The target is an ArsR family transcriptional regulator from Subtercola vilae. Its site combines an N-terminal strand, neighboring helices with both charged and hydrophobic side chains, and a glycine-rich C-terminal loop. The binder is a nanobody, numbered sequentially along its chain rather than by an antibody scheme.

Target sequence: MTIPASEVIRAISASAESVSEIVRRTCLRSDEVSETLDELERVGCVSELSVNGDTLYRANRHQISTVTLFGGFPGTT

Starting nanobody: QVQLQESGGGLEQPGGSLRLSCATSGVVSTFLASGWYRQAPGKQRELVATFVSNGRTTYADFVEGRFTISRDNAKNTVYLQMNGLRPEDTAVYYCHALANDRSRGGYVLYWGQGTQVTVSS

Computed backbone of the complex, before any changes:
């Protein structure tokens, strides 16, 4: 089973977005989007925000640029 | 094609040990993170442990020092050493990896099919 995590990142690259908006933009299932966001948040590429009672997700541009430049986190394999 | 294959599950007694393995087949250029989730019947899937490519590890609170995640980069295999097993650890354990897959144009989240761990007296 695979989920294109880069498409989720792209969906939030310009602005913070809700799960439902990310689902609409990626055409992934809601559970797939949520799982991907959880993993991206765990590695620091995404942050959760609360805006007027809504949960939105924002890309952390610095972290994404770092892992893209190095093909991963520096200092390993 | 990249695939994850879990192994090492089974039936164990409380206090026992198991080592889960997750082998990656296929070619990935780099990985960002890998780890283990578990799902018991009627419950939501929950994180157990993660291994980030810079060597950082994290564990869920319920692990309480009983499990250890590790990775053998030469074999593209991640392990979960499970000690002090309890009945509440009974679940299907899924490995996952976040890695760059050039054939898919970027980072992809991979999931294995799961391996059953059962802890009962």
């Amino acid at each position: 089973m695979t989920i294109p995590a880069s498409e989720v990142i792209r969906a939030i690259s310009a602005s913070a977005e809700s799960v439902s908006e990310i689902v609409r933009r990626t055409c992934l299932r809601s559970d797939e989007v949520s799982e991907t966001l959880d993993e991206l948040e765990r590695v620091g590429c995404v942050s959760e925000l609360s805006v007027n009672g809504d949960t939105l997700y924002r890309a952390n541009r610095h972290q994404i640029s770092t892992v893209t430049l190095f093909g991963g986190f520096p200092g390993t394999t | 094609q990249v695939q994850l294959q879990e192994s090492g599950g089974g039936l164990e007694q409380p206090g026992g040990s198991l080592r889960l393995s997750c082998a990656t087949s296929g070619v990935v250029s780099t990985f960002l993170a890998s780890g283990w989730y578990r799902q018991a019947p009627g419950k939501q899937r929950e994180l157990v442990a993660t291994f980030v490519s810079n060597g950082r590890t994290t564990y869920a609170d319920f692990v309480e020092g009983r499990f250890t995640i590790s990775r053998d980069n030469a074999k593209n295999t991640v392990y979960l050493q499970m000690n002090g097993l309890r009945p509440e650890d009974t679940a299907v354990y899924y490995c996952h990896a976040l890695a760059n897959d050039r054939s898919r144009g970027g980072y992809v989240l991979y999931w294995g099919q799961g391996t059953q761990v059962t802890v009962s007296s």

All structures and binding changes here come from computation, not from lab measurements. Each mutant is compared with the parent, the best design up to that point.

## S29R and S53Y

Would adopting S29R and S53Y improve our starting design? Yes, an improvement is predicted. In CDR2, S53 hydrogen-bonds to the backbone of target F73, whereas Y53 rests against target V43, V67, G71 and G72 and hydrogen-bonds to Q63. In CDR1, position 29 gains a backbone hydrogen bond with target G75. The aromatic ring plausibly covers hydrophobic surface that serine cannot, though neither mutation is tested alone. Both carry forward.

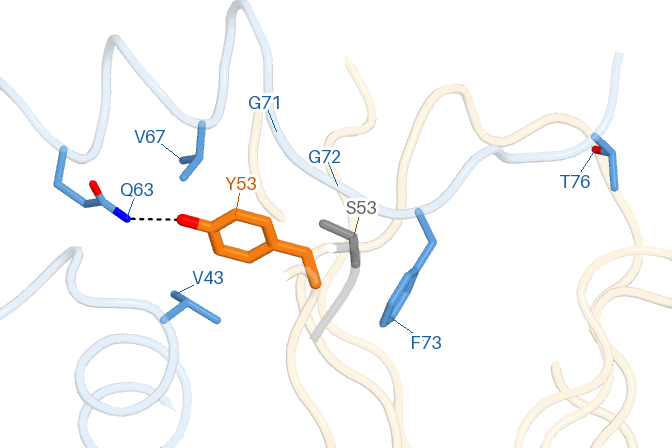
S53Y, with the old side chain gray, the new one orange, and target residues including V43, Q63 and V67 blue. Throughout, dashed lines are the polar contacts of just the one model drawn; the text counts only contacts that most of the models share.

## T30F

Does T30F damage the interface? No, predicted binding holds. This CDR1 position trades target G72 for F70, a reasonable partner for another aromatic ring, while binder G26 and V28 lose their hydrogen bonds to target T76. Gains and losses may cancel, and the parent stays.

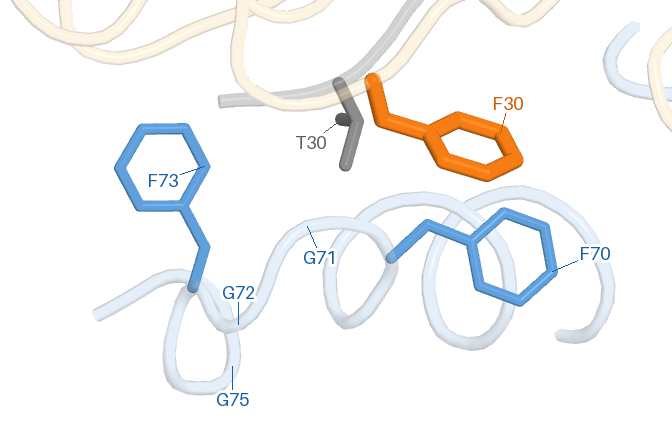
T30F beside target F70, G71 and G72.

## T30D, V52S and V108A

How does binding shift, if at all, with T30D, V52S and V108A? It is predicted to fall sharply, with no reliable pose. In the parent, T30 touches target G72, V52 meets target R42 and V43, and V108 meets target T2. Shrinking both valines probably sacrifices nonpolar contact, but the new charge could also contribute.

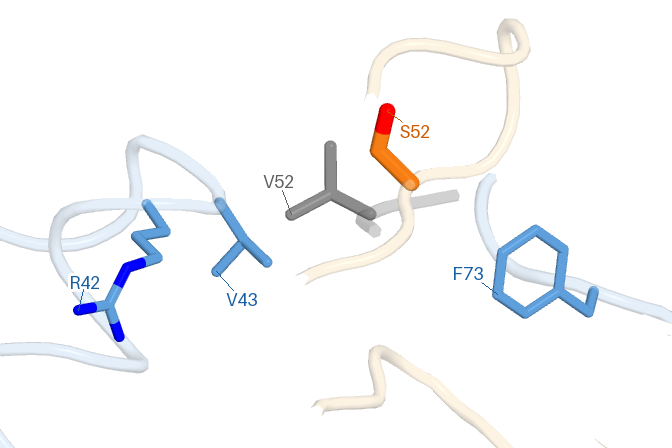
V52S laid onto the parent's pose, with target R42, V43 and F73.

## V28Y, N100K and R102Q

Would swapping in V28Y, N100K and R102Q improve on the parent? No, the prediction is a large setback, and the binder's placement becomes uncertain. The parent's V28 bonds to target T76 through its backbone, N100 grazes target T68, and R102 has no steady partner. These sparse side-chain contacts do not explain the loss.

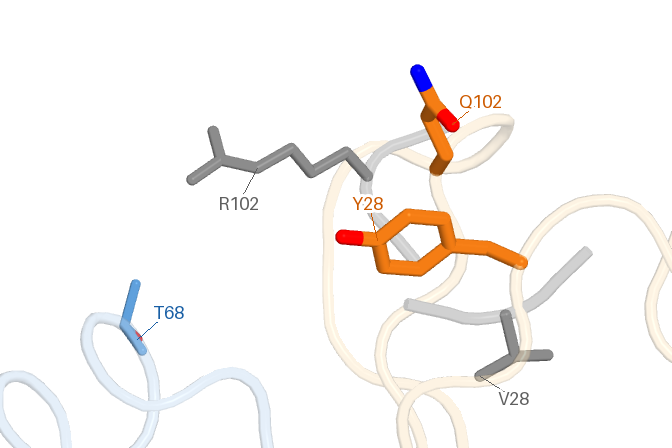
V28Y and R102Q, with target T68.

## A33Q

Does A33Q harm the interface? Yes, predicted binding suffers greatly, and no dependable pose emerges. A33 in CDR1 lies just within reach of target E39 and V43. The longer, polar glutamine probably lacks room against this helix.

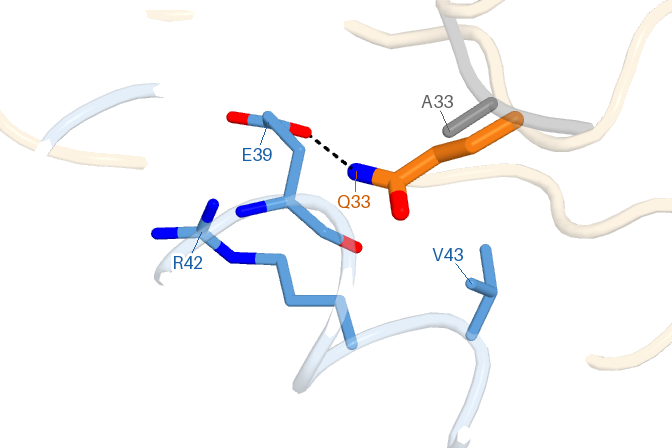
A33Q near target E39, R42 and V43.

## V27P, F31W and N100L

What happens to binding with V27P, F31W and N100L? It drops steeply in the prediction, leaving the pose unresolved. The parent's F31 lies against target F73 and G75 and shares a backbone hydrogen bond with F73, while V27 and N100 only brush the target. Proline's rigidity or tryptophan's bulk might distort CDR1, but the three effects cannot be separated.

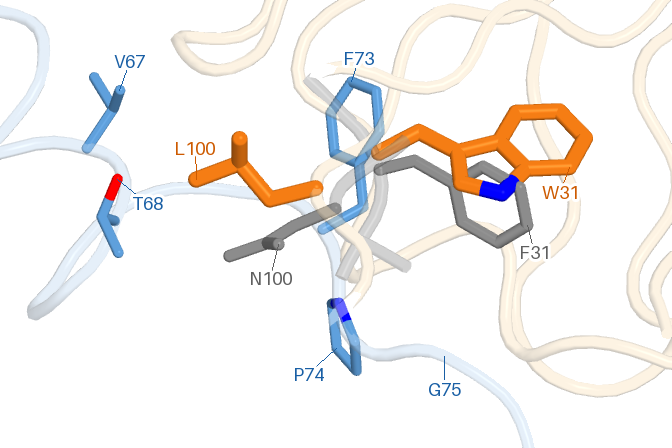
N100L and F31W laid onto the parent's pose, with target T68, F73 and G75.

## F31N

Would F31N make a better binder? No, it is a predicted setback. Asparagine keeps none of the phenylalanine's contacts with target F73 and G75, and CDR1's bonds to target T76 also go. A small polar side chain seems a poor substitute for the ring against this loop.

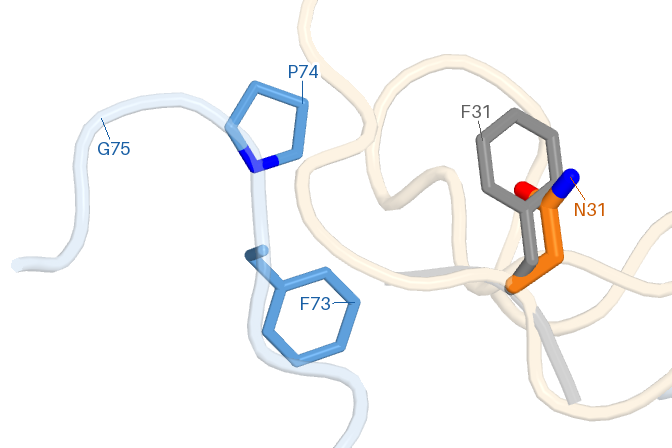
F31N beside target F73, P74 and G75.

## G105K

Is the interface damaged by G105K? No, binding is expected to hold. G105 in CDR3 skims target S6, and lysine finds no lasting partner, so it may simply face solvent. The parent is retained.

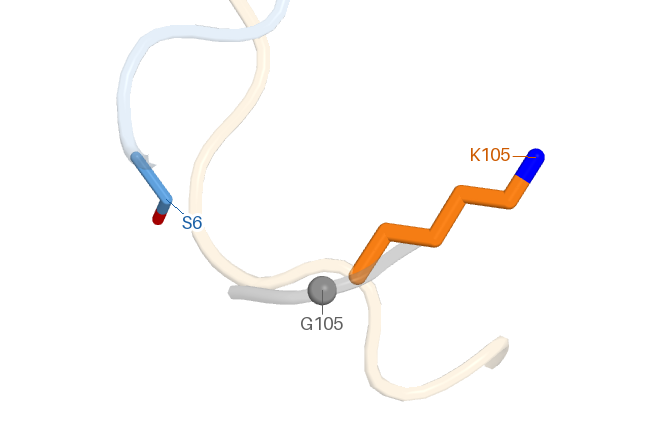
G105K near target S6.

## F51W

Does binding move either way with F51W? It shifts downward in the prediction. F51 in CDR2 leans on target F73, but tryptophan makes no steady contact, and CDR1 again loses its bonds to target T76. The larger ring may not fit the same space, and new contacts elsewhere apparently fail to compensate.

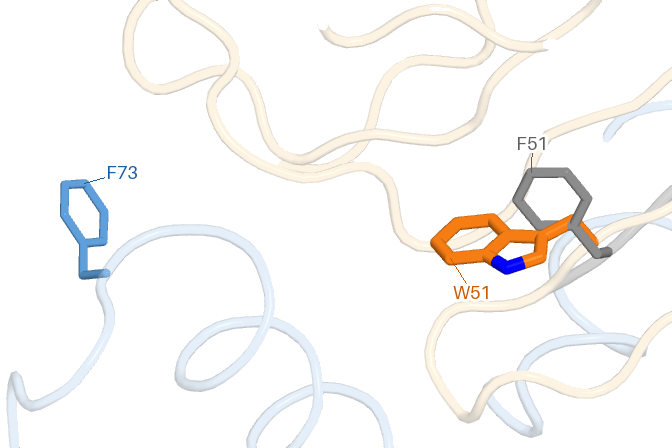
F51W with target F73.

## Y53M

Would replacing the parent with the Y53M mutant help? No, a setback is predicted. Methionine still reaches target V43, V67 and G72, but loses G71 and the hydrogen bond to Q63. Binder F51 also leaves target F73. Hydrophobicity alone therefore seems less useful at position 53 than a ring with a polar tip.

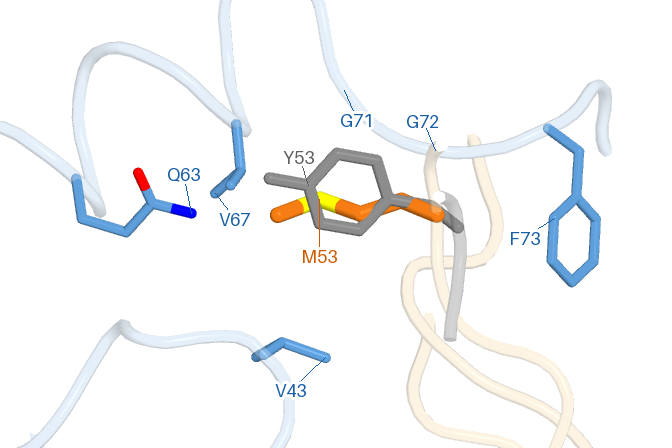
Y53M among target V43, Q63, V67 and G72.

## L98M, Y107T and L109V

Do L98M, Y107T and L109V hurt the interface? Yes, predicted binding suffers badly, with no trustworthy pose. In the parent's CDR3, L98 contacts target E39 and V43, Y107 hydrogen-bonds to target A5, S6 and T68, and L109 pairs with the backbone of target I3 while touching E39. Shorter side chains at 107 and 109 might undermine the strand pairing, though no single mutation can be blamed.

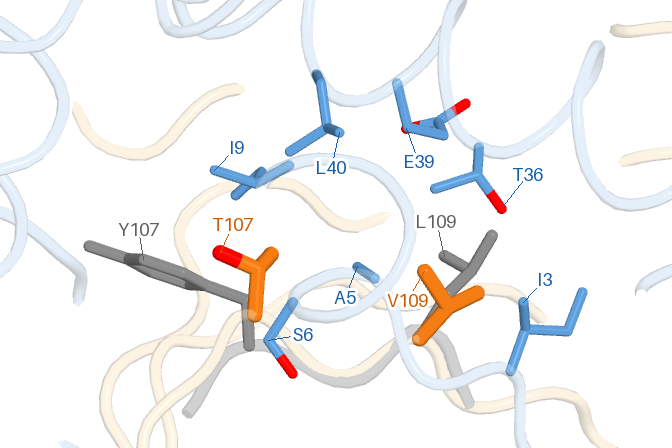
Y107T and L109V laid onto the parent's pose, with target I3, A5, S6 and E39.

## L32F and G105R

How does binding respond to L32F and G105R? It is predicted to shift far downward, with no settled placement. L32 in CDR1 nestles against target V43 and V67, while G105 hardly meets the target. Since position 105 tolerates lysine, crowding by phenylalanine at 32 is the likelier cause, although it is not isolated.

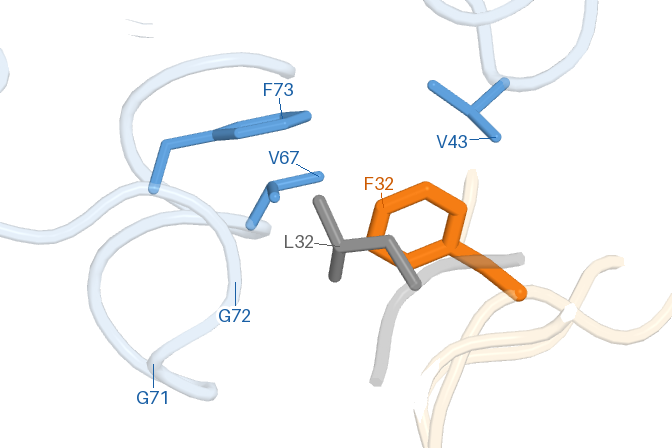
L32F with target V43, V67 and F73.

## T30F, G105K and Y107L

Would combining T30F, G105K and Y107L improve on the parent? Yes, it is a predicted improvement. F30 contacts target F70, G71 and G72, and K105 has no steady partner. L107 keeps the backbone bonds with target A5 and S6 and adds another to S6. The tyrosine's bonds to target T68 disappear, but binder N100 now bonds to that residue's backbone.

T30F and G105K are each neutral alone, so the gain may come from leucine suiting its largely nonpolar surroundings, or from the combination. All three carry forward.

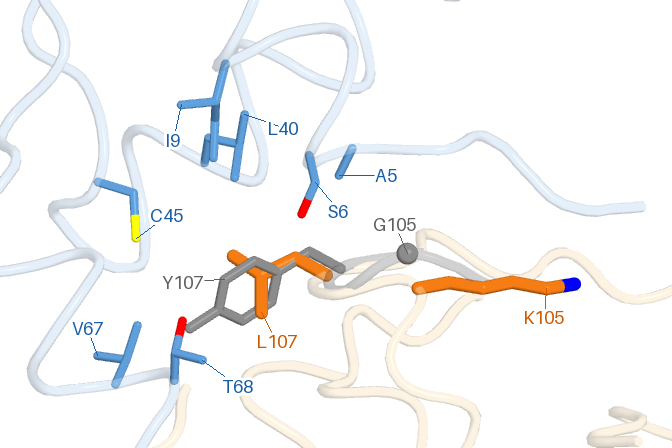
Y107L and G105K, with target A5, S6, V67 and T68.

## R56I and L109F

Do R56I and L109F damage the interface? Yes, a severe loss of binding is predicted, and the pose is unreliable. The parent's R56 in CDR2 hydrogen-bonds to the backbone of target R42, which an isoleucine side chain cannot do. L109 fits against target T36 and E39, where phenylalanine may be too bulky. Either could be responsible.

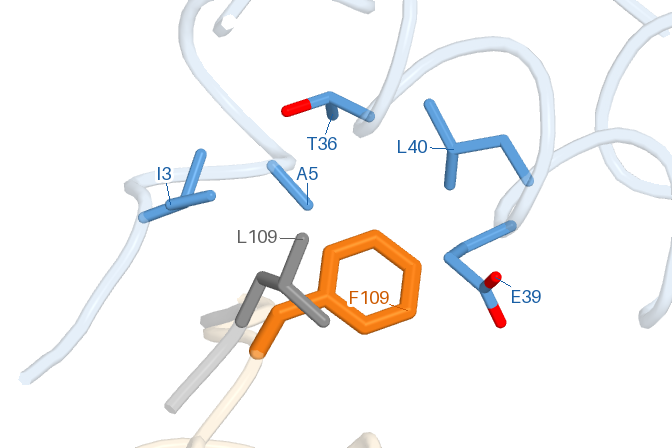
L109F near target I3, T36 and E39.

## L109N

Which way, if any, does L109N move binding? Far downward, by the prediction, with no convincing pose. Asparagine is close to leucine in size and could in principle keep the backbone bond with target I3. The loss thus suggests that nonpolar contact with target T36 and E39 matters.

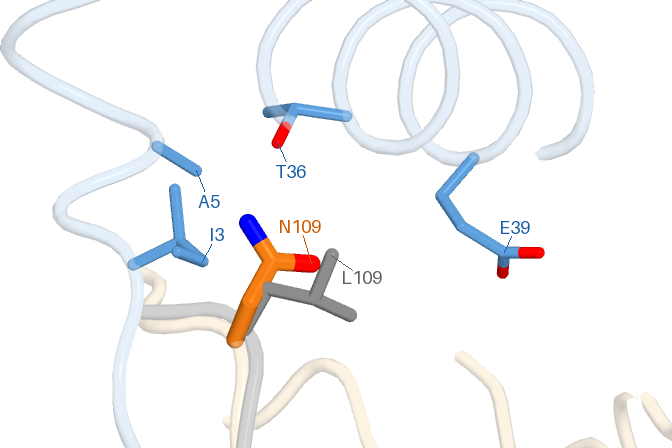
L109N laid onto the parent's pose, with target I3, A5, T36 and E39.

## N100D

Would switching to N100D be an advance? No, the predicted change is lateral. Aspartate loses the hydrogen bond to target T68, while binder V28 regains its bonds to target T76. These loop contacts appear able to offset one another, and the parent stays.

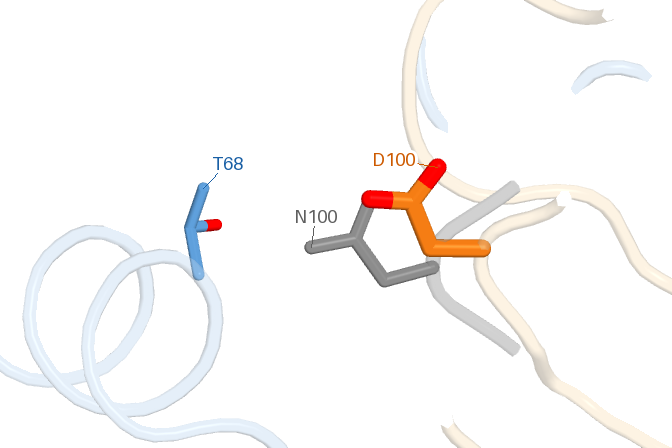
N100D with target T68.

## R29K

Does R29K weaken the interface? No, it is predicted to benefit binding. R29 only grazes target T68 and L69, and K29 only grazes target F73, so direct contacts do not explain the gain. The pose shifts: binder V28 now meets target F73, T50 meets target R42, and N100 rests on target T68. Meanwhile, binder F30 leaves target G71 and G72, and F31 loses its backbone bond to target F73. The benefit may lie in this rearrangement, and the mutation is kept.

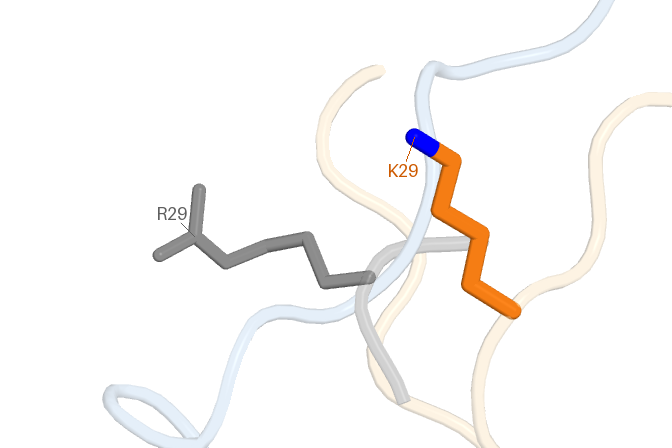
R29K, with the old binder laid onto the new pose and no target residue close enough to draw.

## The resulting design

The best design overall carries S29K, T30F, S53Y, G105K and Y107L. Its interface is modelled with confidence, and its predicted binding is far better than at the start.

Final nanobody: QVQLQESGGGLEQPGGSLRLSCATSGVVKFFLASGWYRQAPGKQRELVATFVYNGRTTYADFVEGRFTISRDNAKNTVYLQMNGLRPEDTAVYYCHALANDRSRKGLVLYWGQGTQVTVSS

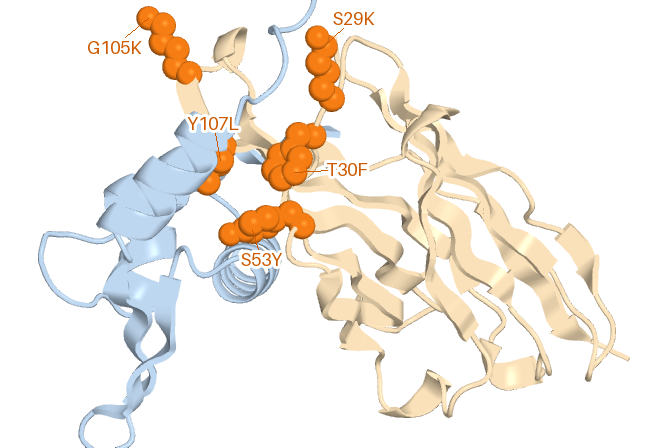
The whole final complex, with the target pale blue, the binder pale orange, and side chains that differ from the start as orange spheres.

What does this target want from a binder? The predictions favor backbone pairing of binder positions 107, 109 and 111 with the target's N-terminal segment, with leucine at both 107 and 109. On the charged helix, they retain binder R45 opposite target E35, Y37 and H96 bonded to target E39, and R56 bonded to the backbone of target R42.

Around target V43 and V67, they favor moderate-sized hydrophobic side chains at binder L32, V52 and L98, plus a tyrosine at 53 that reaches target Q63. Contacts with the C-terminal loop are more changeable, though phenylalanine fares better than the replacements tried at binder 31 and 51.

The predictions argue against a long side chain at binder 33 and a polar one at 31 or 109. Less certainly, because those mutations come in groups, they also discourage extra bulk at 32 or 109 and smaller side chains at 52, 108 or 109.